The target is cellulose biosynthesis protein BcsS from Nitrobacteraceae: MQAKAADWYTGASEPKPSKDWIVAVDSSATATSTGAEFASVTGTVALDQSLNVSGTRLRIETLAGTYKYDSSTTGERIRGDQAGVAVLGGYQWIAPRSALSVYGGVDVRDWRFSGSEVGGPSAGVRQGLKTAVEYYASPSDRLMLFAYGSYSTIYNAYYGRVKLGLAALGPVYVGPELAALGDDFYRQWRIGGHVTGLQLGGLQFGVSAGYQIDKSGSGGAYGSLDIRAAY

The starting binder is a nanobody, numbered sequentially: EVQLVESGGGLVQTGGSLRLSCTASGSISYFFGMGWYRQVPGTQYELVAGIRSGGSTNYEDSVKGRFTISRDNAKNTLYLQMNSLKPEDTGMYYCAGIRFYLLPTSWGQGTQVTVSS

This is the structural model for those sequences.
Amino acid sequence: MQAKAADWYTGASEPKPSKDWIVAVDSSATATSTGAEFASVTGTVALDQSLNVSGTRLRIETLAGTYKYDSSTTGERIRGDQAGVAVLGGYQWIAPRSALSVYGGVDVRDWRFSGSEVGGPSAGVRQGLKTAVEYYASPSDRLMLFAYGSYSTIYNAYYGRVKLGLAALGPVYVGPELAALGDDFYRQWRIGGHVTGLQLGGLQFGVSAGYQIDKSGSGGAYGSLDIRAAY
Amino acid sequence: EVQLVESGGGLVQTGGSLRLSCTASGSISYFFGMGWYRQVPGTQYELVAGIRSGGSTNYEDSVKGRFTISRDNAKNTLYLQMNSLKPEDTGMYYCAGIRFYLLPTSWGQGTQVTVSS
């Protein structure tokens, strides 16, 4: 049942109204020993009721990142910069111990380079379509599962991340994580560990660390910080 | 692992009141949020009331104005005050804590509430 419109209209004194969780903001930052750094901020808005019940969602994803490599033709260290925005609509199914979401929408990405390299990605703005699936589960009081996957028509880019965790002392989960990402030109995967679910000051935190390997066999360390707020 | 134990359920007449309590074996301030859920025949499970770590609350529409969720962090206890009870409020009531995403990941064993006409 919905509150009657007159509740705000009458000005009557009533218990301080609470708001359902309507917006979630997820921030993430990842750095690698190879000089790649990425950050993202994703806002998810419940369009029907709240994030605690099944319903439609609006998601806005932003990302920014940089990486460095040595030019194969000149030996010069080149910095590539990327920024992107996606606007996605979707639906989230909420069950007692799980949440599954599916999203689709538009993706826009922009690249800039500090020099030139023949055969690399073209500088400039690209537009495309993006889909994503996100899954959270707690199959038991001691287990957690997170899975995320996305695909964009911009260079057939993909990203996936899976976390498995066991309950540790207090509110946190610890366990392994895997990630994979790539496009028409490049592929990387990561293996590491995570600590997820630390709650401080109304925020949820996660940290991850491990190793990344690209398709050429080059690798290095990575670290990530994840922060969630919900309003 | 933090264990949750519910109490305060029972048989009550229509229009009556009950207060449910949920005592945690550890600090409830570690939860991102807590809530009361009920299993009503025909719709296996639903959130009745929730409270976030910052104090904001949310209620299922059918209980708004009749039920009040609250917590006492010093006692590690979550409460549900249920007033103006109706037969359709009959069910098993569970306390749950949110540790991951917005999901209830720690659950109690439940306490039965039965509302007679």

All structures and binding outcomes here are computed predictions, with no experiment behind them.

Binder Leu102, in CDR3, rests against target Trp21, Leu51 and Ala230. What does p.Leu102Tyr do?

Predicted binding is reduced, so the starting design remains the running best. Tyrosine keeps target Leu51 and Ala230 but loses Trp21, the binder shifts, and its Phe32 loses contacts too. The ring is probably too bulky here.

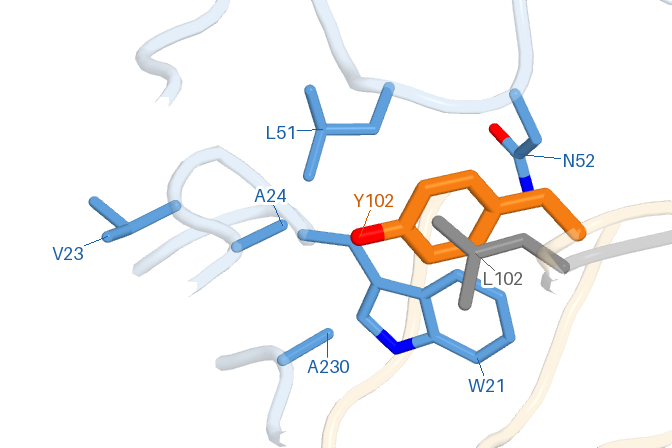
Binder mutation p.Leu102Tyr, with the old side chain gray, the new one orange, and target residues including Trp21, Leu51 and Ala230 blue. In every panel, a dashed line is a polar contact in that particular model; the text follows the consensus of the predictions, so the two can differ.

In CDR1, binder Phe32 touches target Trp21, Gln199, Gly202, Leu203, Gln204 and Ala230. How does adding a hydroxyl through p.Phe32Tyr fare?

Predicted binding is essentially unchanged, and Phe32 stays. Tyrosine hydrogen-bonds to the target backbone at Gly202 and Ala230 but leaves Trp21 and Leu203, so polar gains may simply offset lost packing.

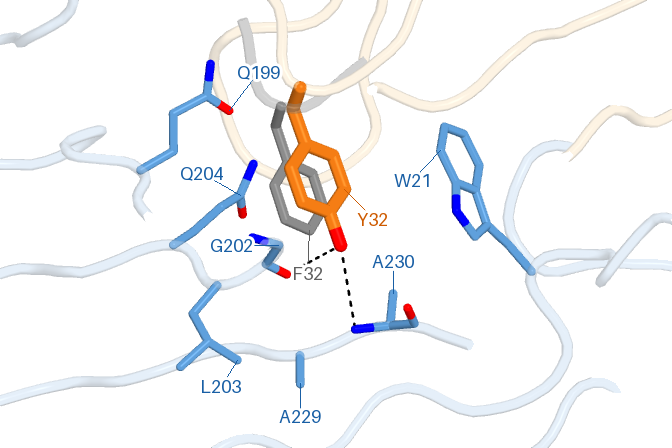
Mutation p.Phe32Tyr beside target Trp21, Gly202 and Ala230.

Binder Asn58, in CDR2, lies against target Asp20. What follows from p.Asn58Phe?

The variant is predicted to bind about as well and is set aside. The ring only grazes target Ser18, while the binder moves and its Arg52 forms a salt bridge with target Asp20, perhaps compensating for lost contacts.

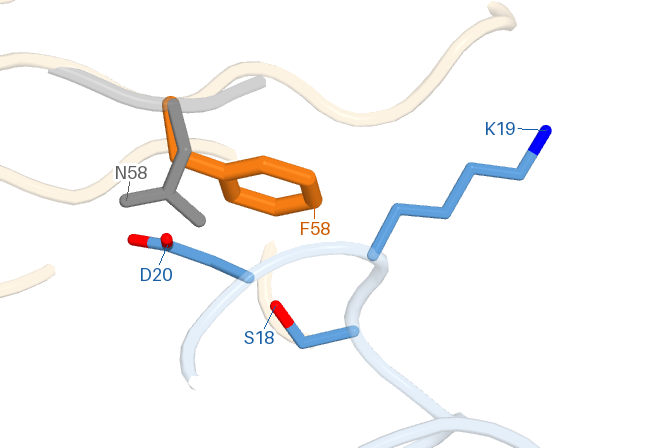
Mutation p.Asn58Phe near target Ser18, Lys19 and Asp20, with the old binder overlaid on the new pose.

Binder Phe100, in CDR3, nestles among target Tyr136, Met144, Leu145, Phe146, Tyr173 and Thr196. What happens with p.Phe100Asn?

This step yields a poorer predicted binder and is discarded. The variant cannot be placed reliably on the target. A small polar amide is presumably a weak match for this largely hydrophobic patch.

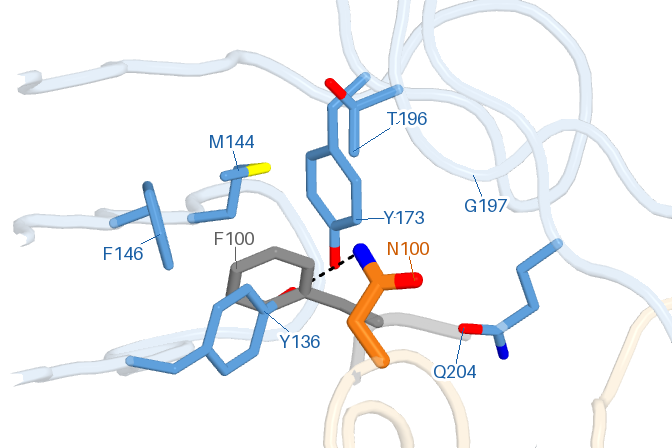
Mutation p.Phe100Asn among target Tyr136, Met144, Phe146 and Tyr173.

Binder Ser29, in CDR1, only brushes target Gln199. Does p.Ser29Leu matter?

It is predicted to boost binding, and this design becomes the running best. Leucine also hardly reaches target Gln199, though binder Phe100 gains contact with target Ala137. The local contacts do not explain the gain, which could reflect an effect on loop shape.

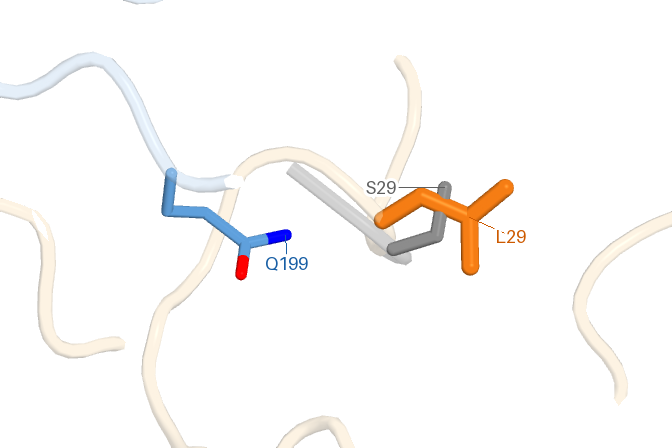
Mutation p.Ser29Leu near target Gln199.

Binder Phe100 now touches target Ala137 as well as the patch around Tyr136, Met144 and Phe146. How does p.Phe100Val compare?

Predicted binding is greatly reduced, so phenylalanine stays. No dependable bound arrangement emerges. Hydrophobicity alone seems insufficient, since valine is probably too short to cover the surface the ring spans.

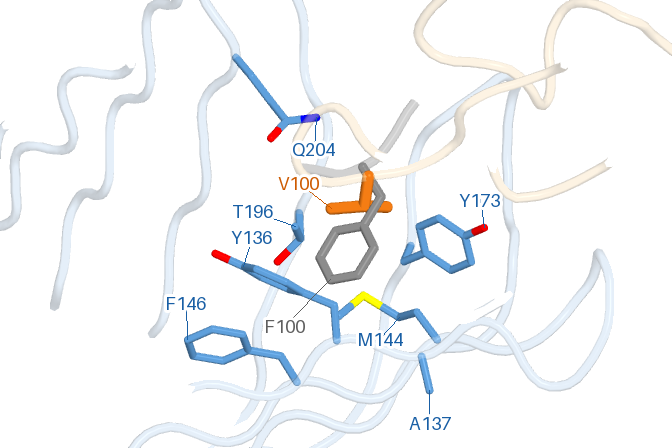
Mutation p.Phe100Val among target Tyr136, Ala137, Met144 and Phe146.

Binder Tyr101, in CDR3, hydrogen-bonds to target Gln92, leans on Ala99, Tyr136 and Arg228, and bonds through its backbone to Gln204. What comes of p.Tyr101Phe?

The variant is predicted to bind far worse and is dropped. Its position on the target is uncertain. Only the hydroxyl has been removed, which suggests that the bond to target Gln92 is an important anchor.

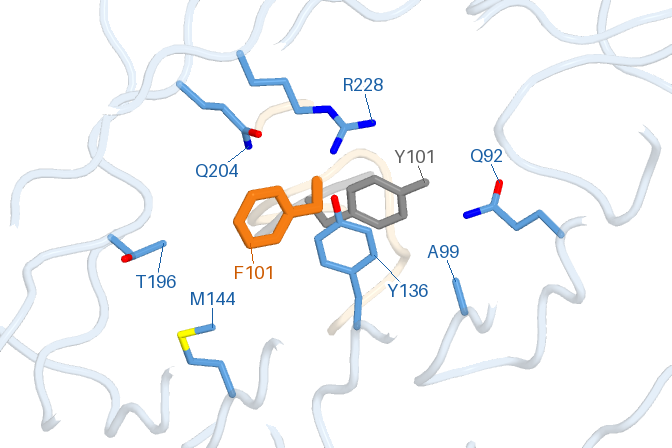
Mutation p.Tyr101Phe beside target Gln92, Tyr136 and Arg228.

In the running best, binder Leu102 contacts target Trp21 and Leu51. What is the effect of p.Leu102Gln?

This mutation is predicted to diminish binding and is not kept. Glutamine touches target Trp21 and Ala230 and hydrogen-bonds to Arg228 and, through its backbone, Asn52. However, it leaves target Leu51, and binder Glu1 loses its salt bridge to target Arg142. The new bonds apparently cannot repay those losses and the cost of burying an amide.

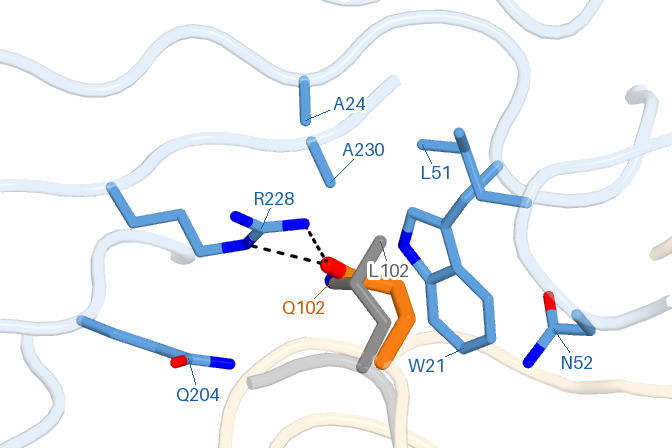
Mutation p.Leu102Gln among target Trp21, Leu51, Asn52 and Arg228.

Binder Asn58 now both touches and hydrogen-bonds to target Asp20. Where does p.Asn58Pro lead?

The result is a better predicted binder and becomes the running best, retaining Leu29. Proline sits against target Asp20 without the hydrogen bond, and the backbone of binder Leu102 gains a bond to target Asn52. Proline's rigidity may hold this end of CDR2 in a useful shape.

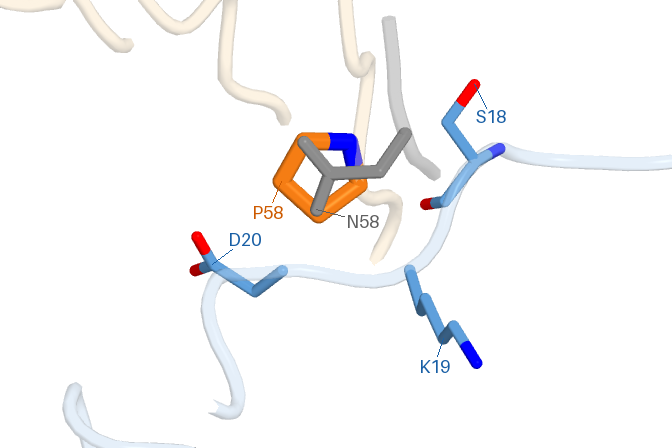
Mutation p.Asn58Pro beside target Ser18, Lys19 and Asp20.

Binder Arg52, in CDR2, forms a salt bridge with target Asp20 and lies against Trp21. What if p.Arg52Asp reverses its charge?

Predicted binding is reduced, and arginine is retained. Aspartate touches and hydrogen-bonds to target Trp21, but the salt bridge disappears, the binder shifts, and its Phe32 loses packing. Repulsion from target Asp20 plausibly contributes.

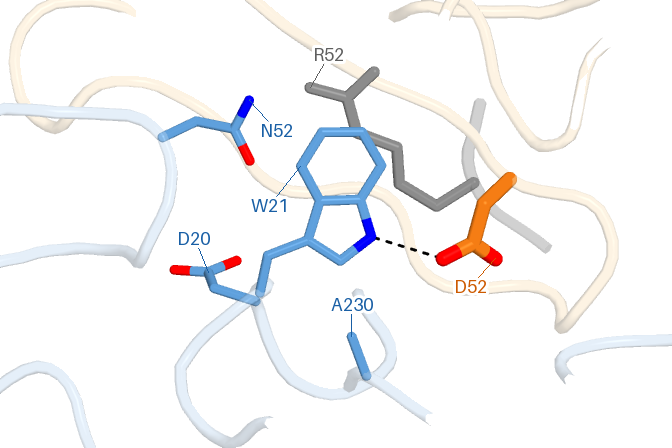
Mutation p.Arg52Asp beside target Asp20 and Trp21.

Binder Arg99, in CDR3, hydrogen-bonds to the target backbone at Gly170 and Pro171 and rests on that proline. How does p.Arg99Ile turn out?

Predicted binding holds roughly steady, leaving the running best as it is. Isoleucine meets target Pro171 and Tyr173, and its backbone bonds to Gln204. These contacts may substitute for arginine's hydrogen bonds.

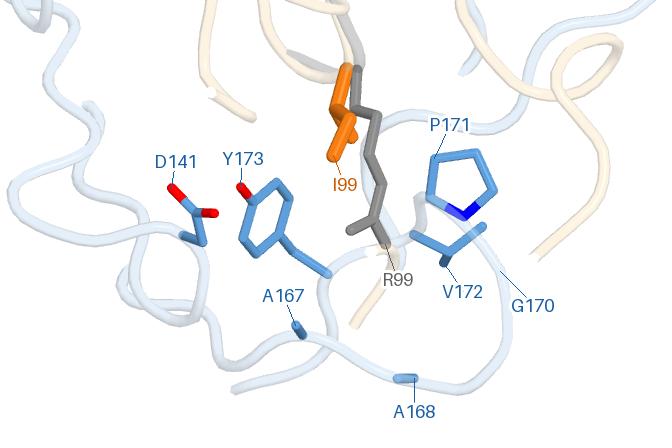
Mutation p.Arg99Ile near target Gly170, Pro171 and Tyr173.

Binder Pro58 sits against target Asp20. What does p.Pro58Gly bring?

This step gives a poorer predicted binder, so proline stays. Glycine merely skims target Ser18 and Lys19, and binder Leu102 loses its backbone bond to target Asn52. The result fits a benefit from stiffness here, although lost packing could also matter.

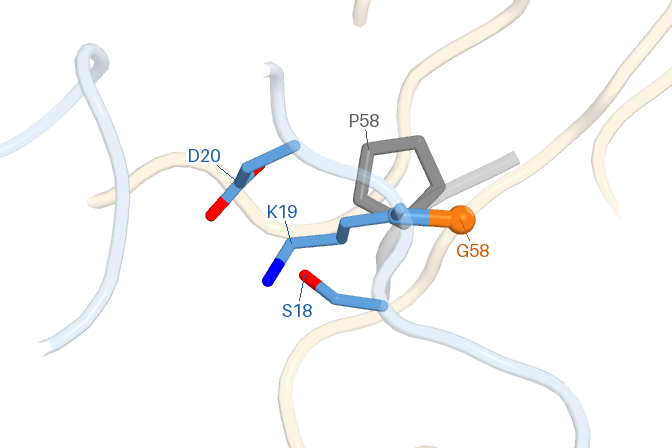
Mutation p.Pro58Gly beside target Ser18, Lys19 and Asp20.

Binder Gly55, in CDR2, has no lasting contact with the target. Does p.Gly55Lys make a difference?

Predicted binding is about the same, and the mutation is left behind. Lysine finds no stable partner either, probably because it faces solvent.

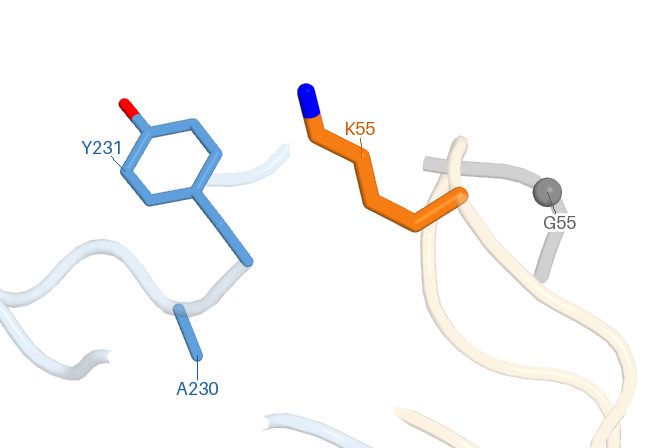
Mutation p.Gly55Lys with target Ala230 and Tyr231.

Binder Phe100 contacts target Tyr136, Ala137, Met144, Leu145, Phe146, Tyr173 and Thr196. What results from p.Phe100Leu?

The variant is predicted to bind worse and is not adopted. Leucine picks up target Gln204 but loses Ala137, Leu145 and Phe146. The binder also moves, and its Tyr101 no longer bonds to target Gln92. A broad, flat ring probably fills this patch best and helps position its neighbor.

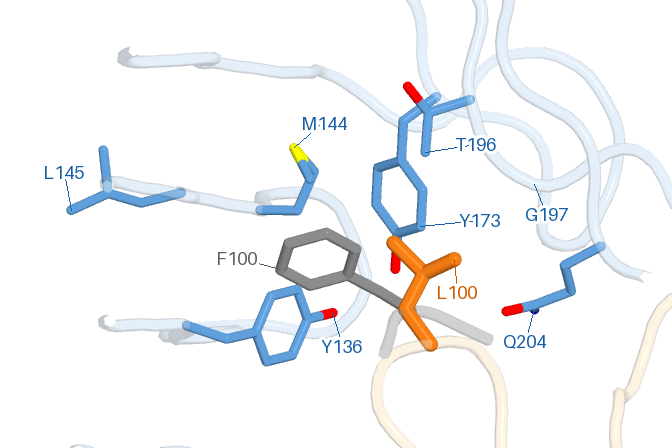
Mutation p.Phe100Leu among target Tyr136, Met144, Tyr173 and Gln204.

The best design overall carries p.Ser29Leu and p.Asn58Pro. It is predicted to bind far better than the start, with moderate confidence in the modelled interface.

Its sequence is: EVQLVESGGGLVQTGGSLRLSCTASGSILYFFGMGWYRQVPGTQYELVAGIRSGGSTPYEDSVKGRFTISRDNAKNTLYLQMNSLKPEDTGMYYCAGIRFYLLPTSWGQGTQVTVSS

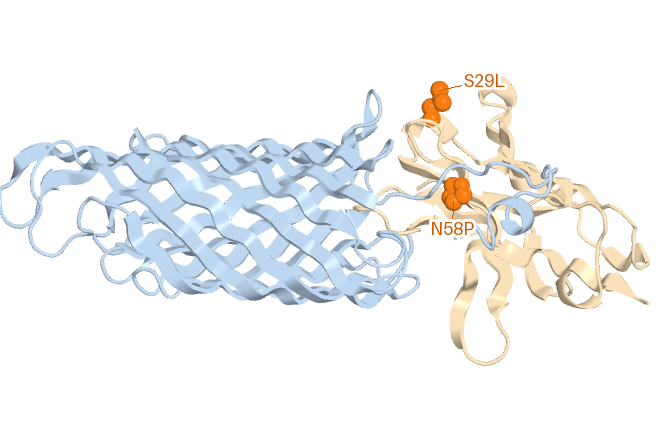
The final complex, with the target pale blue, the binder pale orange, and binder Leu29 and Pro58 as orange spheres.

Against this target, the predictions favor an interface built around the binder's CDR3. Position 100 prefers an aromatic ring for the patch around target Tyr136, Met144 and Phe146. Position 101 prefers tyrosine, whose hydroxyl reaches target Gln92, and position 102 a medium-sized aliphatic side chain against target Trp21 and Leu51.

Outside CDR3, they favor a positive charge at binder position 52 opposite target Asp20, a rigid proline at 58 and, for unclear reasons, leucine at 29. The binder tolerates tyrosine at 32, lysine at 55 and isoleucine at 99 without predicted gain. The predictions argue against shrinking its Phe100, removing the Tyr101 hydroxyl, or placing a bulky or polar residue at 102, an acid at 52 or glycine at 58.